# Side-chain changes in a minibinder against a DUF3805 domain-containing protein

The target was a DUF3805 domain-containing protein from Planctomycetota.

Target sequence: MPATFEALGLKFLYPDNWKIAERASDEGIEGTTFDLPTGGFFSIERARGLASNDELIENIQAAIAKEYGEVEVDPVEMDDALPGEQTVDFRFYYLDLVIVSRLMIARIDDWKFVIQMQAESRDFEANELVMAAILKQIRG

Starting binder sequence: LTAEERSKMTGRELFQTKDFREATVEMLRLIIAFVASDAEGGDREAAKVELFRRLDEIAEPRQ

Predicted complex (target, then binder):
Amino acid sequence: MPATFEALGLKFLYPDNWKIAERASDEGIEGTTFDLPTGGFFSIERARGLASNDELIENIQAAIAKEYGEVEVDPVEMDDALPGEQTVDFRFYYLDLVIVSRLMIARIDDWKFVIQMQAESRDFEANELVMAAILKQIRG
Amino acid sequence: LTAEERSKMTGRELFQTKDFREATVEMLRLIIAFVASDAEGGDREAAKVELFRRLDEIAEPRQ
């Protein structure tokens, strides 16, 4: 039976084996993080004043590169994307794992949302359609 | 987790820890806060230097 998330101005159904790990509000950023059952996480963050998607992506890429080395950044085409919506995948190694982090950036109701799912590549594939279903609900 | 405990763990075990997820999410929030700030010019450059210093502190347990 799915669970209902209703916060941050959003409402969507999610798998009940995803566990809310944190709800936070600090420095003008509000968010919720879910633990995925196989490791990894799905996070929703919203902020005001986040004008540049490119600057955000560049700084995340730089942070990953500094901590873990080589990172591949690939744009992702999304069906029915909102105006100004942008999605990218980051792929990098963490020790012996291949990690995929999908970042979706969109403006909804005067908030800039930054939504991310990060997992080891096989676990990411197993949850990719769940993320897509959640994003579809968020777009409305 | 202590340094001794981490030294005994596989990559998958470390990736699955609460510590790793919390650090990663904290790093994301710091980056969002920096990008959303209205600092410009030299002040923004200084804030970026401080951002990456803080990111290194959060990531340090990987040693």

None of these binders was made or assayed; all structures and effects on binding are computed predictions.

## 1. F15Y

F15Y, in binder helix 2, was expected to help binding relative to the starting design. The phenylalanine had rested against target G40, Y94, L97, I99 and A119. Tyrosine kept these contacts and added hydrogen bonds to target D123 and the backbone of G39, G40 and E120. The site appeared to suit an aromatic ring with a polar tip, offering both nonpolar walls and hydrogen-bonding partners. This variant became the parent, the best design so far, on which the next change was made.

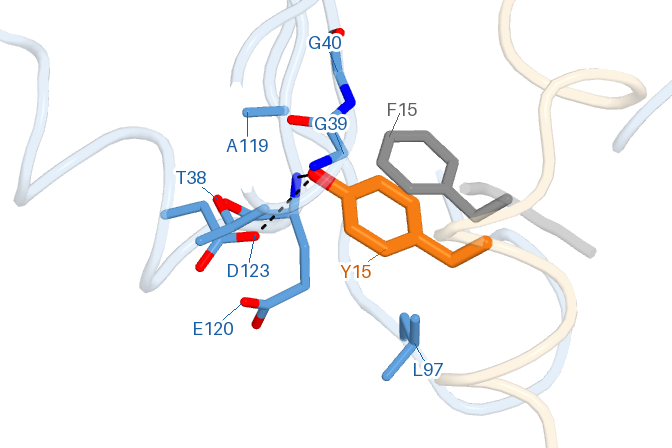
F15Y, with the old side chain in gray, the new one in orange, and target residues including G39, G40, E120 and D123 in blue. Only one of the repeated predictions is pictured each time, with dashes for its possible hydrogen bonds; the text counts only contacts that most of the models share.

## 2. F52W

In helix 4, F52W was expected to make little difference to binding. Tryptophan lay against target A62, A63 and K66, just as phenylalanine had. The larger ring found no new partner on this helical surface, which may explain why it brought no benefit. The parent kept F52.

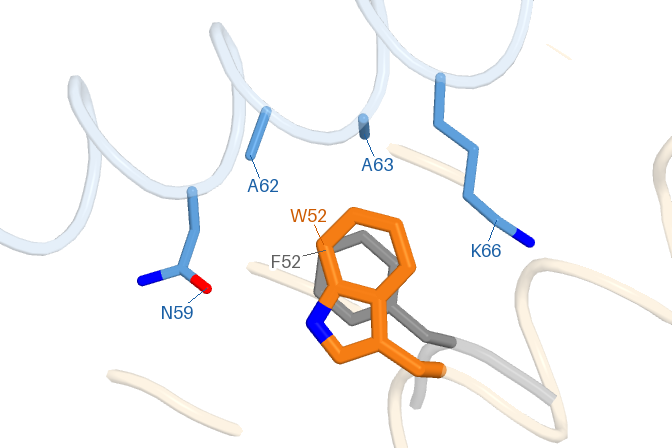
F52W beside target N59, A62, A63 and K66.

## 3. D56H

Binding was expected to benefit from D56H, also in helix 4. Aspartate had formed a salt bridge with target K66 but sat close to the like charge of E67. Histidine gave up the bridge and instead packed against E67 and hydrogen-bonded to it. Turning a repulsion into a favorable contact probably outweighed the loss. The parent now carried F15Y/D56H.

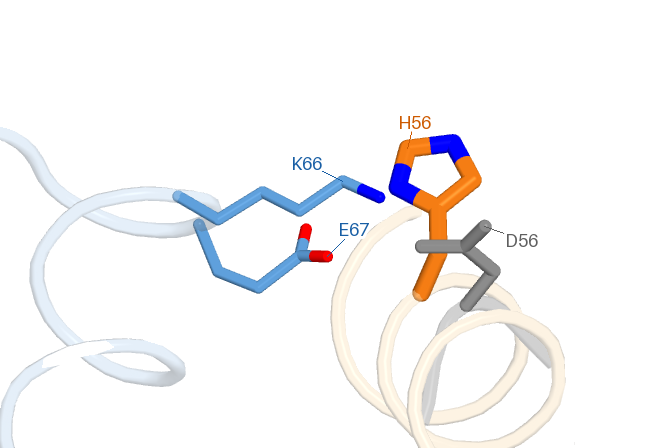
D56H with target K66 and E67.

## 4. I32L

The helix 3 change I32L was expected neither to help nor to hurt. Both isomers touched target I29, E45 and V114, and leucine exchanged a contact with target L50 for one with L56. This largely nonpolar patch seemed to accept either branching pattern, and I32 stayed.

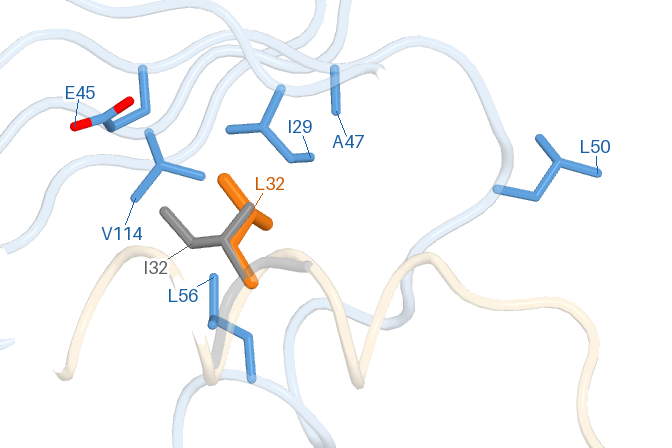
I32L among target I29, E45, L50, L56 and V114.

## 5. F20Y

No appreciable effect on binding was expected from F20Y in helix 3. Phenylalanine had nestled among target Y68, F92, Y94 and I99. Tyrosine retained only Y94 of these and formed a hydrogen bond to target Q118, while binder T24 lost its own bond to that residue. The hydroxyl thus appeared to redistribute interactions with no net gain, and it was not carried forward.

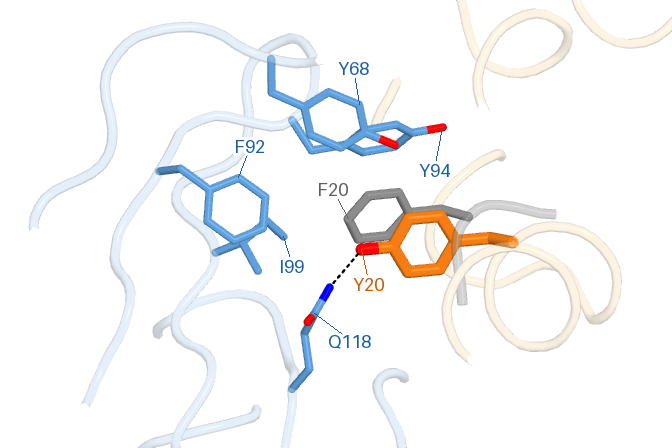
F20Y with target Y68, F92, Y94, I99 and Q118.

## 6. L55K

L55K, in helix 4, was expected to hurt binding severely. Leucine had only grazed target A63 and E67, yet the lysine variant could not be placed on the target with any confidence. Such slight contacts did not explain the result. The leucine may have supported the packing of the binder's own helices, where a charge would be costly. The parent was retained.

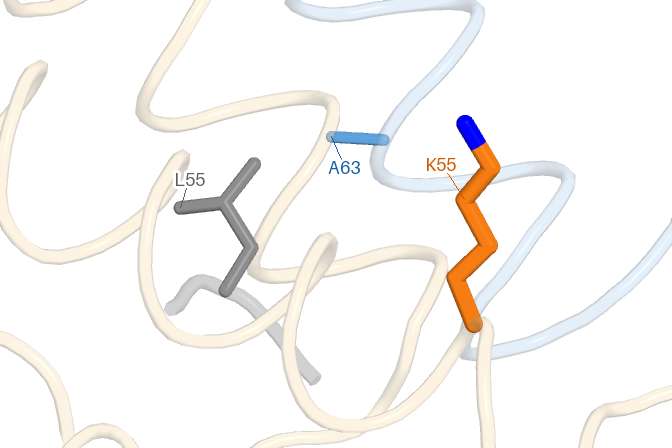
L55K near target A63, with the variant superimposed on the parent's pose.

## 7. A36S

With A36S in helix 3, binding was expected to remain much the same. Alanine had touched L50 in a target loop, whereas serine touched the neighboring G49. The added hydroxyl made no hydrogen bond to the target, so one small contact seemed simply to replace another. The change was set aside.

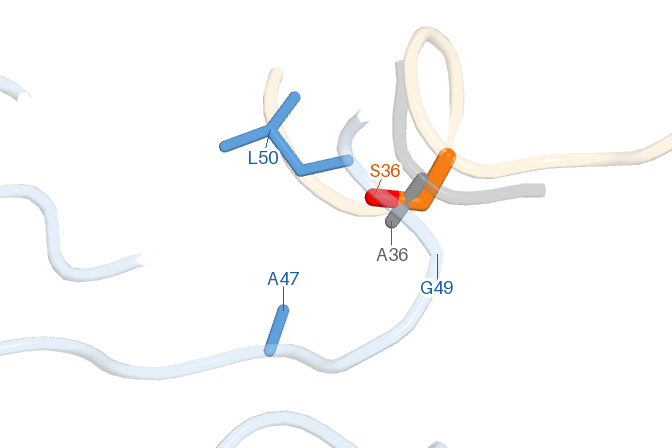
A36S beside target A47, G49 and L50.

## 8. Y15R

Placing arginine in helix 2, as Y15R, was expected to hurt. Tyrosine had combined ring packing with hydrogen bonds to target G40, E120 and D123, but arginine held no stable contact with the target. Binder R12 also lost its salt bridges to E120 and D123. Despite the acidic residues nearby, a flexible cation apparently could not replace the ring against target L97 and I99. Y15 remained.

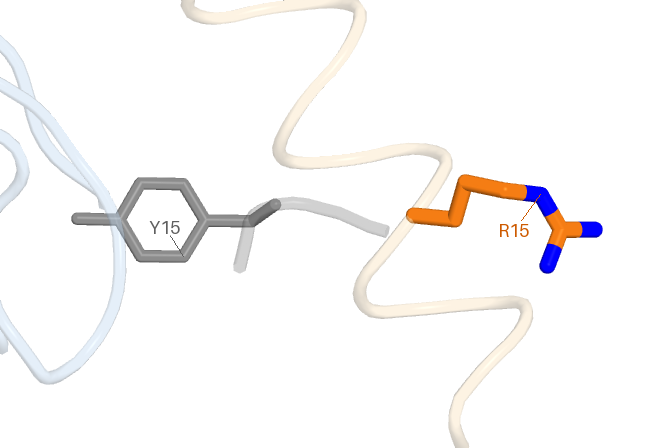
Y15R, with the parent superimposed on the new pose and no target residue near enough to be drawn.

## 9. F52W

Made this time on the F15Y/D56H parent, F52W was expected to hurt binding. Tryptophan kept the contacts with target A62 and A63 and added K66. Elsewhere, binder M27 moved from target E67 and Y68 to A63, and binder F20 lost target F92. Since the same change had been neutral before D56H, the bulkier ring may have been harder to accommodate with histidine one turn along helix 4. It was not adopted.

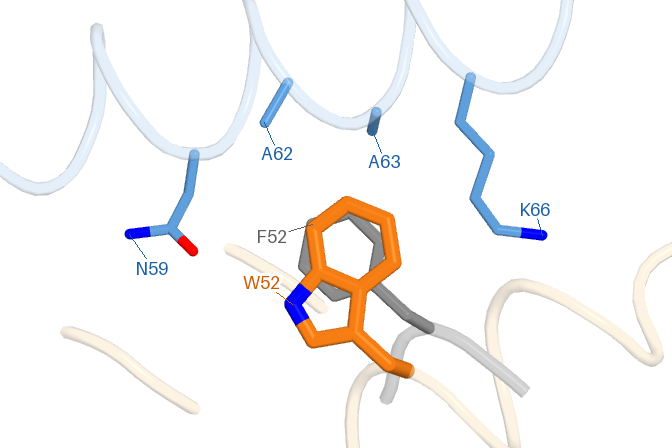
F52W with target N59, A62, A63 and K66.

## 10. L28Y

L28Y, in helix 3, was expected to leave binding about where it was. Leucine had contacted target Q116; tyrosine also reached F41, I60 and Q118 and hydrogen-bonded to S101 and Q118. Binder M27, however, lost target E67 and Y68, and binder Q16 lost its hydrogen bond to the target T38 backbone. These losses may have cancelled the local gains, and the parent kept L28.

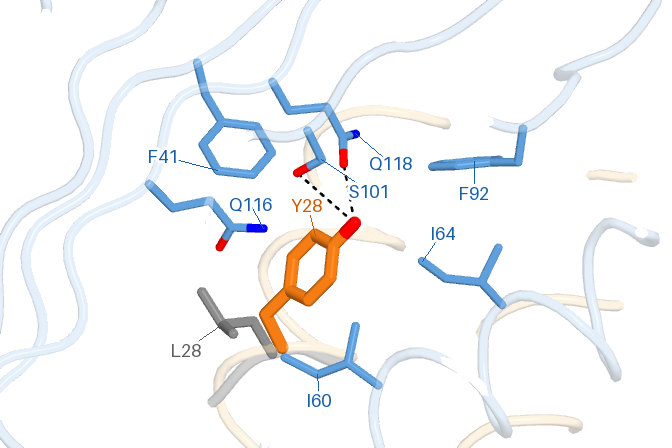
L28Y among target F41, I60, S101, Q116 and Q118.

## 11. R12H

Neither help nor harm was expected from R12H in helix 2. Arginine had formed salt bridges with target E120 and D123, whereas histidine merely brushed D96 and L97. The bridges may have contributed little, as is common for ion pairs that compete with water, or a new hydrogen bond from binder R21 to the target G40 backbone may have compensated. R12 was retained.

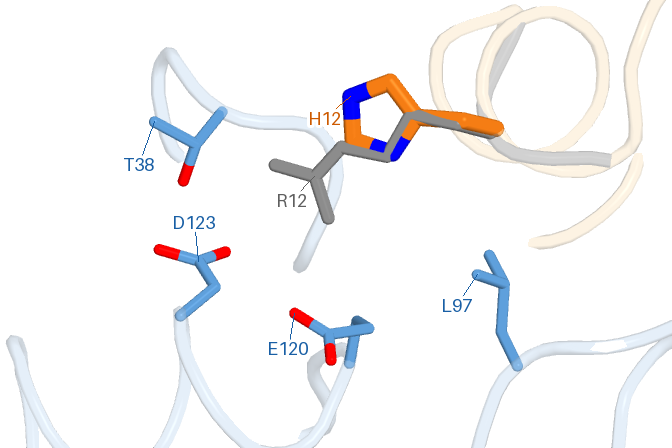
R12H with target T38, L97, E120 and D123.

## 12. T24S

Removing a methyl group in helix 3, through T24S, was expected to be roughly neutral. Serine preserved the hydrogen bond to target Q118 and leaned on F41 in place of Y68, while binder F20 lost some of its packing. The methyl group appeared dispensable, but its removal offered no advantage, so the parent stood.

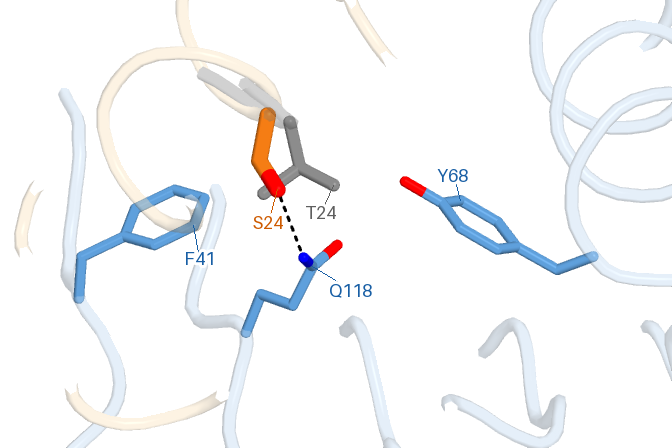
T24S beside target F41, Y68 and Q118.

## 13. A36R

For A36R in helix 3, the expected effect on binding was negligible. Arginine maintained alanine's contact with target L50 and extended to hydrogen-bond with the backbone of target E27 and R48. The cost of ordering and desolvating a long, charged side chain may have consumed what those bonds provided. Alanine stayed.

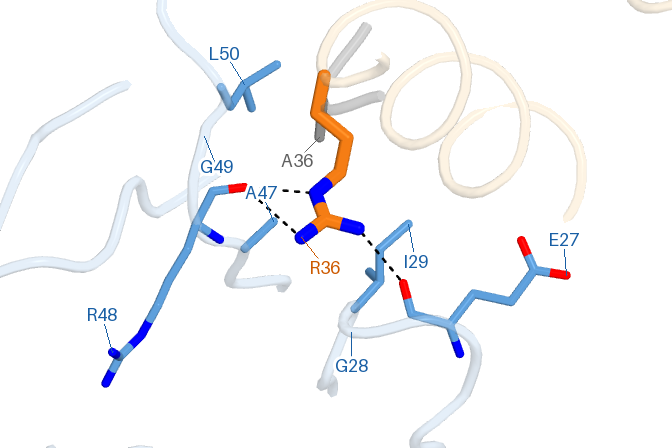
A36R with target E27, I29, R48, G49 and L50.

## 14. F34T

F34T, in helix 3, was expected to hurt binding greatly. Phenylalanine had made only glancing contact with target E55 and N59, and threonine made none that persisted. Farther away, binder H56 lost its hydrogen bond to target E67, and binder F20 and M27 lost packing partners. The ring may have braced the binder's core, a role poorly served by a small, β-branched residue of low helix propensity. The change was discarded.

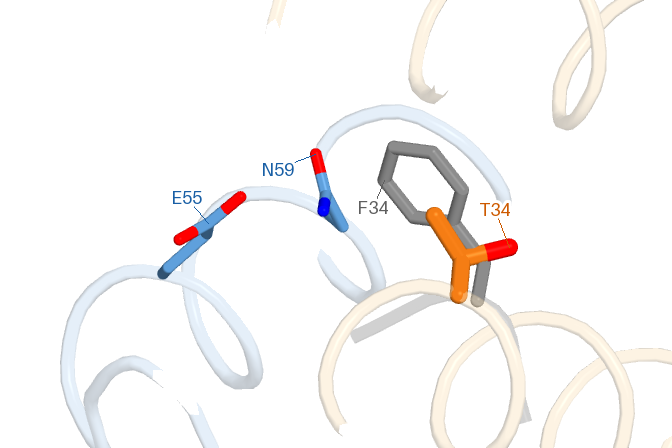
F34T near target E55 and N59.

## 15. I31T

The helix 3 change I31T was expected to do serious harm to binding. Threonine still met target N59 and I60, as isoleucine had, so the local partners alone did not explain the loss. A smaller, polar side chain probably covered the hydrophobic I60 less well. At the binder's C-terminus, R62 and Q63 also lost their hydrogen bonds to target Y94 and E67, respectively. The parent kept I31.

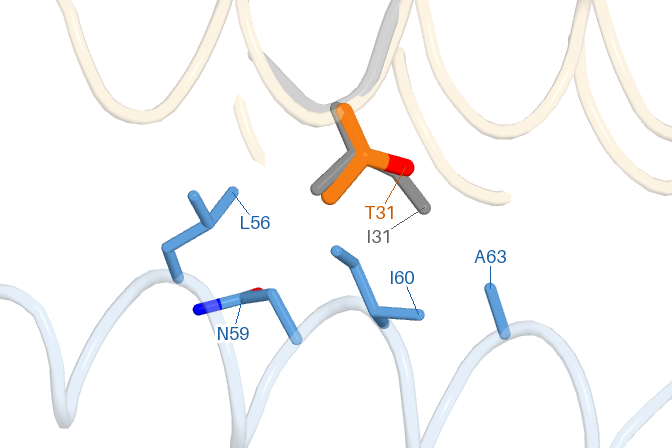
I31T with target L56, N59, I60 and A63.

## 16. L28M

Binding was expected to be essentially unchanged by L28M in helix 3. Methionine kept leucine's contact with target Q116 and added I60. Together with the tyrosine variant, this suggested a site with room for several large side chains and little preference among them. The change was not carried forward.

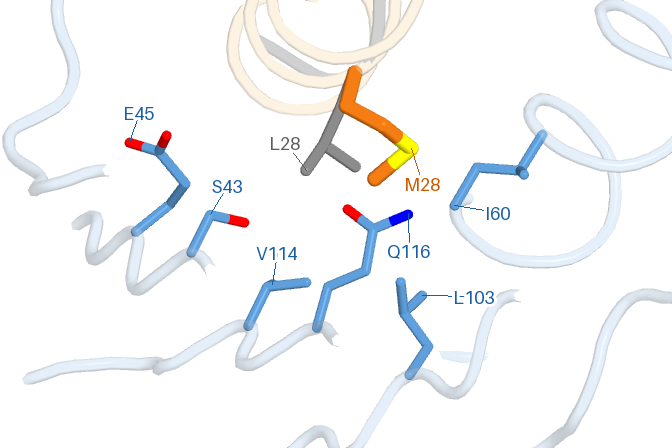
L28M among target I60, L103, V114 and Q116.

## 17. Y15H

Y15H, in helix 2, was expected to hurt. Histidine still lay against target Y94, L97, I99 and A119, but lacked tyrosine's hydrogen bonds to D123 and the backbone of G40 and E120. The shorter side chain probably could not span the distance from the nonpolar wall to these polar groups. Tyrosine remained in the parent.

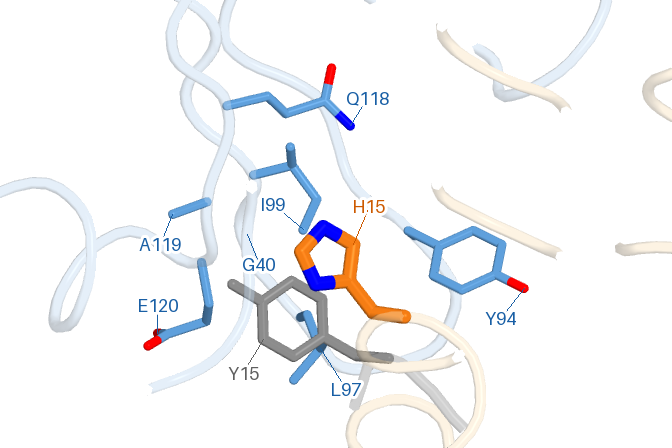
Y15H with target G40, Y94, L97, I99, A119 and E120.

## 18. R62W

At the end of helix 4, R62W was expected to help binding. Both residues made a backbone hydrogen bond to target Y94, and the indole gained no target contact of its own. Binder T24 picked up target F41, while binder L14 and F20 lost some packing. These contacts did not account for the improvement, which may have been indirect. The variant became the parent.

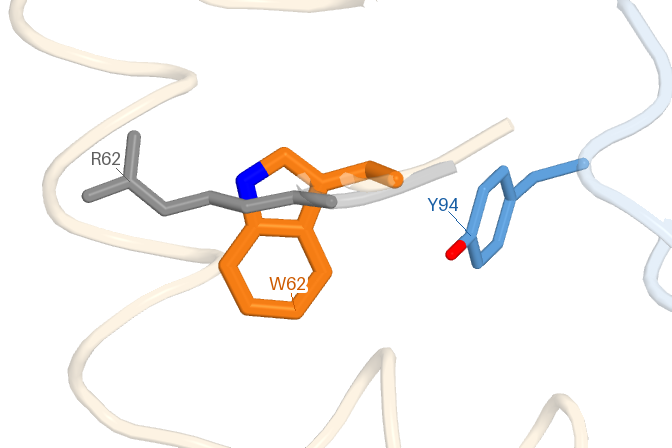
R62W beside target Y94.

## The resulting design and the target's preferences

The best design overall carried F15Y/D56H/R62W. It was predicted to bind far better than the starting design, and its interface was modelled with confidence.

Final binder sequence: LTAEERSKMTGRELYQTKDFREATVEMLRLIIAFVASDAEGGDREAAKVELFRRLHEIAEPWQ

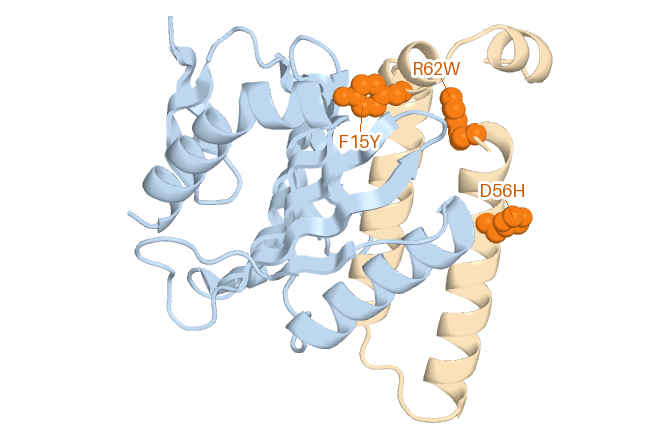
The whole final complex, with the target in pale blue, the binder in pale orange and the side chains of F15Y/D56H/R62W as orange spheres.

The predictions favored tyrosine at binder position 15, where a ring could rest on target L97, I99 and A119 while the hydroxyl reached polar partners such as D123. Phenylalanine, histidine and arginine all fared worse. At position 56, facing target E67, histidine was preferred to aspartate even at the price of a salt bridge. Tryptophan was preferred to arginine at position 62, for reasons that remained unclear.

Helix 3 supplied much of the modelled packing: binder F20 lay on target Y94, T24 and V25 on target F41, L28 and I31 on target I60, and I32, V35 and A36 around target L50. Binder R12, R21, R29 and R44 paired with acidic target residues, although R12, the only one varied, could become histidine at little predicted cost. Positions 20, 24, 28, 32 and 36 tolerated the alternatives tried, and new hydrogen bonds there brought no clear benefit.

The predictions also favored keeping hydrophobic side chains at binder I31, F34 and L55, even though the latter two scarcely reached the target. Threonine at 31 or 34 and lysine at 55 were the changes most strongly disfavored, and with H56 present, position 52 was better left as phenylalanine than enlarged to tryptophan.